# Mutating a nanobody against a Chromatiaceae GTPase

The target is a GTPase from Chromatiaceae, possibly one domain of it.

Target: MSERPTLIFVYNADGGLFDRLSDAAHKIVSPATYRCDLCRITHGWFRERGAWTDFIRRLDADCRFLHRDGLRQRFPDLVVRLPAVLRLNGGRPEVCVAAEDLERCGNVEALMQLVETRCLSCHSQ

Starting nanobody, numbered sequentially: QVQLQESGGGLVQAGGSLRLSCAASERIFNTAALGWFRQGPGKEREFAAAISTIFGSTYYADSVKGRFTISRDNDKNTVYLQMNSLKPDDTAVYYCAASFEFSVNGYGDASEYQYWGQGTQVTVSS

Every structure and binding effect described here is computed, and none is measured.

## 1. p.Thr31Arg, p.Ile54Leu, p.Ser103Asn

In the starting design, our reference, Thr31 (CDR1) grazes target His67 and Ser103 (CDR3) rests on target Arg64. Ile54 (CDR2) nestles among target Tyr11, Phe18, Phe65, Leu66 and His67. What does replacing all three do?

Result: Predicted affinity falls. The mutant has no reliable pose, so contacts cannot explain why.

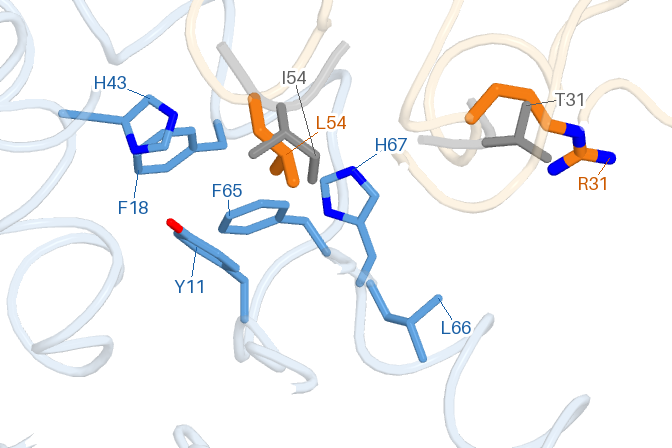
Mutations p.Ile54Leu and p.Thr31Arg near target Tyr11, Phe65 and His67, with old side chains gray, new ones orange and target residues blue. Each close-up shows one of several predicted models, with close polar atoms joined by dashes; the text counts only contacts that most of the models share.

## 2. p.Phe29Asp, p.Gly56Asp

Neither Phe29 (CDR1) nor Gly56 (CDR2) touches the target consistently. How do two aspartates fare?

Result: The pair is predicted to be helpful, and this mutant becomes the reference. Asp29 brushes target Gly15 and His67, while Asp56 finds no lasting partner. Binder Asn30 moves from target Gly15 and Gly16 to Asp69. CDR1 may sit better, but neither mutation can be credited alone.

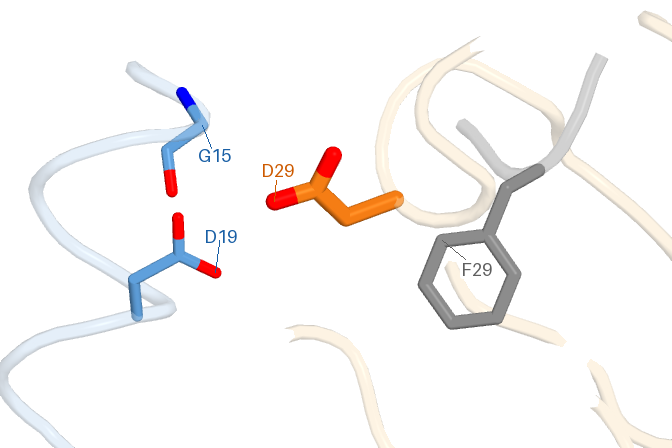
Mutation p.Phe29Asp near target Gly15 and Asp19, with the old binder overlaid on the new pose.

## 3. p.Phe100Tyr, p.Asn105Gly

In CDR3, Phe100 lies against target Gly70 and Gln73, and Asn105 skims target Arg57. What follows from adding a hydroxyl to one and removing the other's side chain?

Result: The change is computed to be unfavorable. Tyr100 keeps both partners, while Gly105 loses touch. Glycine may make the loop too flexible.

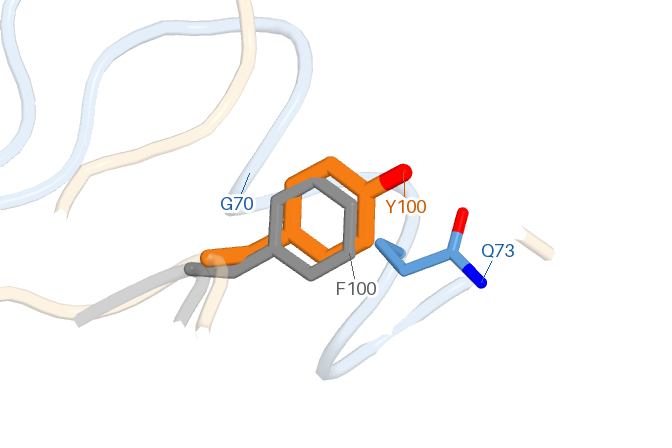
Mutation p.Phe100Tyr beside target Gly70 and Gln73.

## 4. p.Phe55Leu, p.Glu101Leu

Phe55 (CDR2) leans on target Trp52 and Phe65. Glu101 (CDR3) forms salt bridges with target Arg64 and Arg74. What happens with leucine at both?

Result: Predicted affinity falls. Leu55 retains only Phe65, and Leu101 touches Arg64 and Leu66 but cannot form salt bridges. Lost aromatic surface and lost charge pairing probably both contribute.

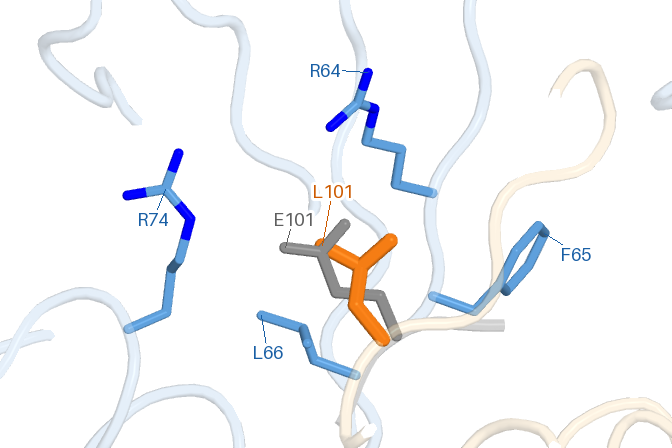
Mutation p.Glu101Leu near target Arg64, Leu66 and Arg74.

## 5. p.Arg27Leu, p.Phe102Tyr, p.Val104Gln

Arg27 (CDR1) grazes target Gly16. In CDR3, Phe102 touches target Phe65 and shares a backbone hydrogen bond with it, while Val104 meets target Ile56 and Arg57. How does this mutant compare?

Result: It is predicted to be very harmful. Leu27 loses contact, Tyr102 preserves both interactions, and Gln104 keeps only Ile56. A polar amide may suit this helix surface poorly.

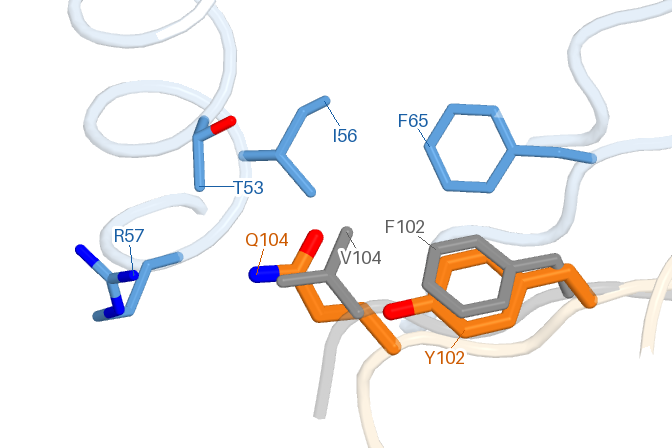
Mutations p.Val104Gln and p.Phe102Tyr near target Ile56, Arg57 and Phe65.

## 6. p.Ile54Val, p.Ser103Tyr

Binder Ile54 contacts target Tyr11, Phe65, Leu66 and His67, while Ser103 brushes target Cys63 and Arg64. What if the first shrinks and the second grows?

Result: Predicted affinity falls sharply. Val54 makes a backbone hydrogen bond to target His43 but loses Leu66 and His67. Tyr103 rests on Arg64. Valine may underfill the pocket, and tyrosine may crowd the target's strand.

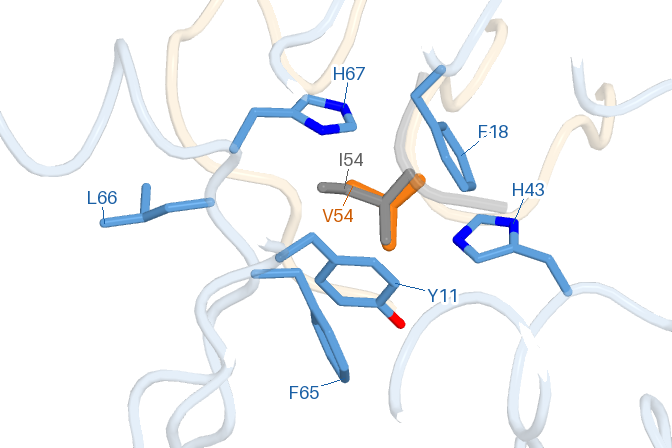
Mutation p.Ile54Val among target Tyr11, Phe65, Leu66 and His67.

## 7. p.Asp29Glu, p.Glu101Asp

Binder Asp29 lightly touches target Gly15 and His67, and Glu101 bridges target Arg64 and Arg74. Does side-chain length matter when charge is preserved?

Result: The exchange is computed to be strongly unfavorable. Glu29 reaches Gly15 and Gly16 but approaches target Asp19, which probably repels it. Asp101 keeps both salt bridges yet no longer lies against Arg74.

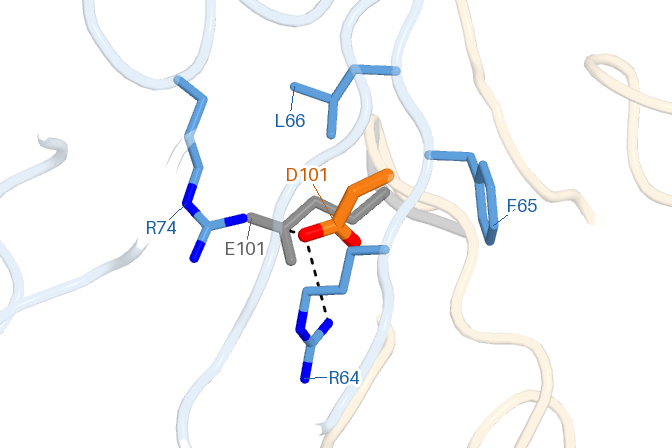
Mutation p.Glu101Asp near target Arg64 and Arg74.

## 8. p.Ser103Asn, p.Val104Ile, p.Gly106Arg

In CDR3, Ser103 skims target Cys63 and Arg64, Val104 meets target Ile56 and Arg57, and Gly106 has no regular partner. What does enlarging all three do?

Result: Predicted affinity rises, making this the reference. Asn103 hydrogen-bonds to target Asp62, and Ile104 adds target Thr53 to its contacts. These gains plausibly outweigh placing Arg106 near the like-charged Arg64. Asn103 also appeared in mutant 1, so it guarantees nothing by itself.

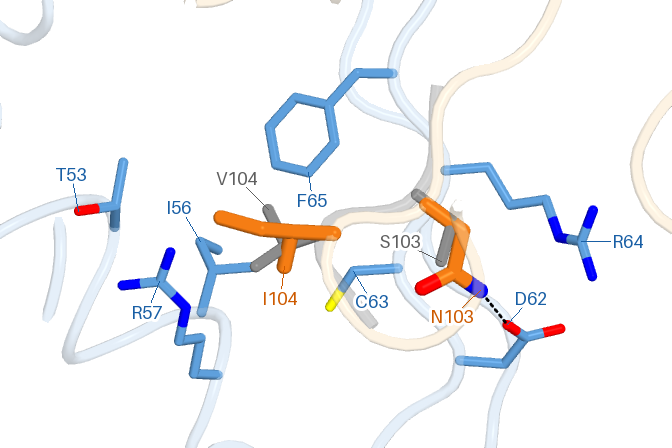
Mutations p.Val104Ile and p.Ser103Asn near target Thr53, Ile56, Arg57 and Asp62.

## 9. p.Asn30Asp, p.Phe102Tyr, p.Asn105Ile

Binder Asn30 hydrogen-bonds to target Asp69, Phe102 pairs with the backbone of target Phe65, and Asn105 grazes target Ile56 and Arg57. What is the combined effect?

Result: Predicted affinity drops steeply. The pose shifts, although Tyr102 keeps the backbone bond and Ile105 meets Arg57. Asp30 trades its hydrogen bond for a like charge beside Asp69, a likely cause.

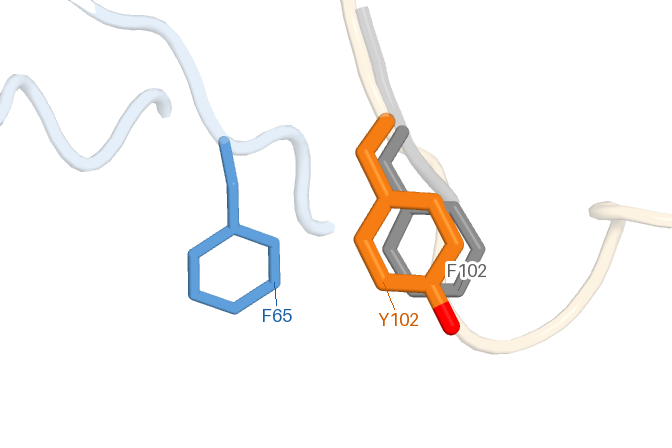
Mutation p.Phe102Tyr beside target Phe65.

## 10. p.Phe102Tyr, p.Ile104Glu, p.Glu112Ser

In CDR3, Phe102 bonds to target Phe65, Ile104 covers target Thr53, Ile56 and Arg57, and Glu112 pairs with target Arg64. What comes of moving the acid from 112 to 104 alongside the tyrosine?

Result: This is predicted to be very harmful. Tyr102 keeps its bond. Glu104 forms a salt bridge with Arg57 but abandons Thr53 and Ile56, while Ser112 loses Arg64. The new ion pair apparently cannot repay these losses.

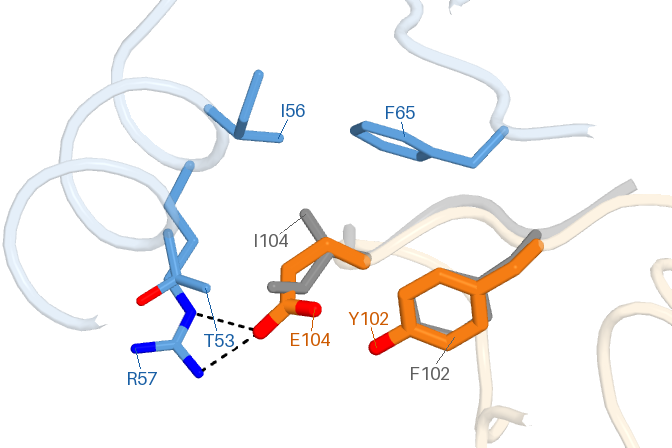
Mutations p.Ile104Glu and p.Phe102Tyr near target Thr53, Ile56, Arg57 and Phe65.

## 11. p.Asp29Leu, p.Thr53Ile, p.Glu112Lys

In the reference, Asp29 hydrogen-bonds to the backbone of target Gly16, binder Thr53 (CDR2) hydrogen-bonds to target His67, and Glu112 pairs with target Arg64. How do two hydrophobic residues and a charge reversal fare?

Result: They are computed to be strongly unfavorable. Leu29 and Ile53 cannot make those side-chain hydrogen bonds, and Lys112 brings positive charge beside Arg64. Any of these could contribute.

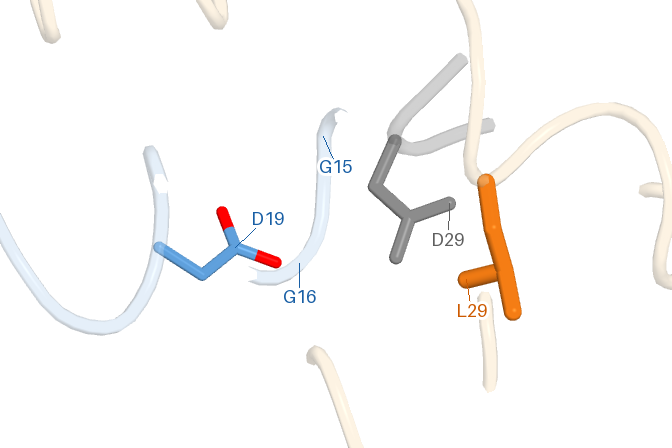
Mutation p.Asp29Leu near target Gly15, Gly16 and Asp19.

## 12. p.Ile54Ser, p.Phe55Tyr, p.Phe102Tyr

Binder Ile54 occupies the pocket by target Tyr11, Phe55 touches target Trp52, Thr53 and Phe65, and Phe102 bonds to Phe65. What does a hydroxyl at each position do?

Result: Predicted affinity falls greatly, and no pose is trustworthy. Small, polar serine might leave the pocket empty, but no contacts confirm this.

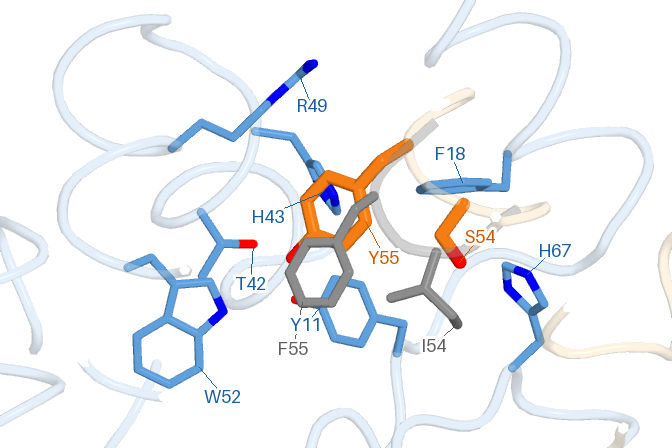
Mutations p.Phe55Tyr and p.Ile54Ser, overlaid on the reference pose near target Tyr11, Trp52 and His67.

## 13. p.Thr31Ser, p.Ile54Val, p.Phe55Ile

The backbone of binder Thr31 bonds to target His67, Ile54 sits in its pocket, and Phe55 spans target Trp52, Thr53 and Phe65. What if all three get smaller?

Result: The trimming is predicted to be very harmful. Val54 keeps its partners this time, but Ile55 retains only Phe65. Ser31 merely brushes His67, and binder Asn30 loses target Asp69. Lost ring surface and a looser CDR1 are plausible causes.

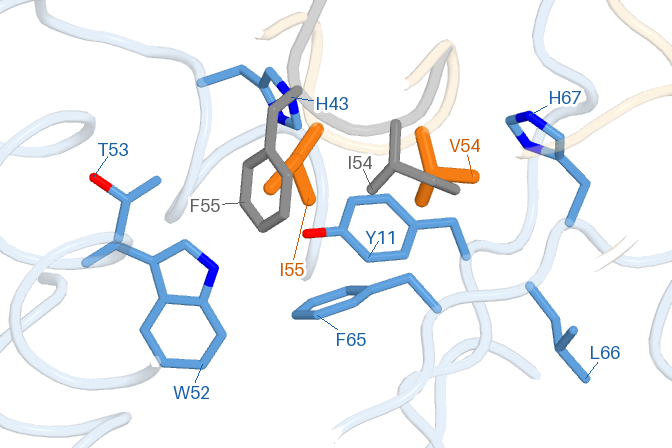
Mutations p.Ile54Val and p.Phe55Ile near target Tyr11, Trp52, Thr53 and Phe65.

## 14. p.Phe100Ile, p.Glu101Tyr, p.Phe102Val

These CDR3 neighbors respectively touch target Gly70 and Gln73, bridge target Arg64 and Arg74, and bond to target Phe65. What does rewriting the stretch do?

Result: Predicted affinity falls sharply. Val102 keeps the backbone bond, but Ile100 makes only glancing contacts and Tyr101 forms neither salt bridge. Binder Glu112 also loses Arg64. Leaving both arginines unpaired is probably costly, even though binder Arg106 now pairs with target Asp62.

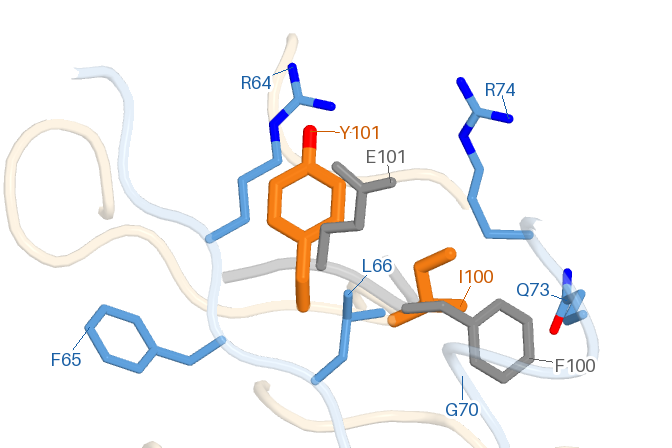
Mutations p.Glu101Tyr and p.Phe100Ile near target Arg64, Gly70, Gln73 and Arg74.

## 15. p.Phe100Tyr, p.Ala110Glu

In CDR3, Phe100 rests on target Gly70 and Gln73, while Ala110 has no consistent contact. How does this pair compare?

Result: It is predicted to be harmless, with no clear gain, so the reference stays. Tyr100 keeps both partners and Glu110 finds none. This suggests that Gly105 was the liability in mutant 3, though the backgrounds differ.

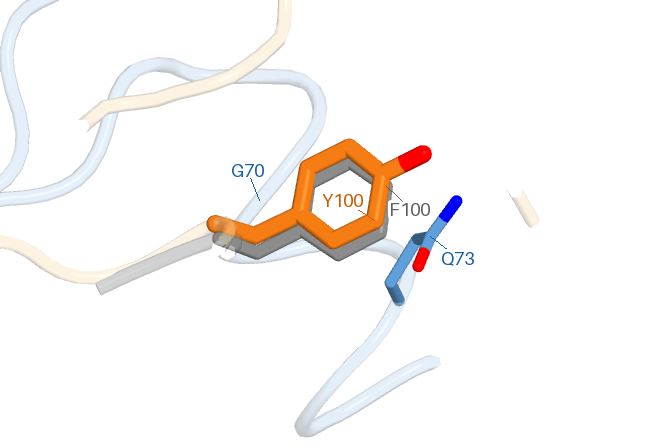
Mutation p.Phe100Tyr against target Gly70 and Gln73.

## What the predictions favor

Mutant 8 is best overall, with a confidently modelled interface and much higher predicted affinity than the start. It carries p.Phe29Asp, p.Gly56Asp, p.Ser103Asn, p.Val104Ile and p.Gly106Arg.

Final nanobody: QVQLQESGGGLVQAGGSLRLSCAASERIDNTAALGWFRQGPGKEREFAAAISTIFDSTYYADSVKGRFTISRDNDKNTVYLQMNSLKPDDTAVYYCAASFEFNINRYGDASEYQYWGQGTQVTVSS

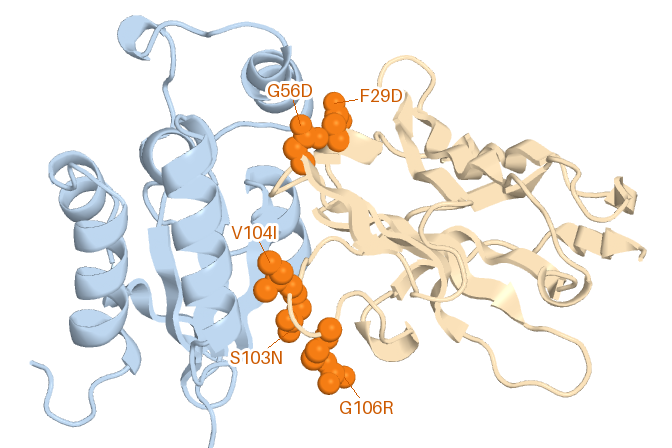
The final complex, with the target pale blue, the binder pale orange and side chains differing from the start as orange spheres.

Since mutations always came in groups, single-position preferences are inferences. The predictions favor a hydrophobic center: binder Ile54 between target Tyr11 and the Phe65–His67 strand, Phe55 against target Trp52, and Ile104 on the helix bearing target Ile56. An aromatic ring suits binder position 100. Phe102 supplies a backbone bond to target Phe65, and every mutant replacing it fares worse, though never in isolation.

Around that center, the predictions favor binder Glu101 and Glu112 facing target Arg64, with Glu101 also reaching Arg74. Short polar side chains suit the rest: binder Asp29, Asn30, Thr53 and Asn103 hydrogen-bond to target Gly16, Asp69, His67 and Asp62, respectively.

They disfavor shrinking the hydrophobic anchors or making them polar, removing either glutamate's charge, and bringing acids close to target Asp19 or Asp69.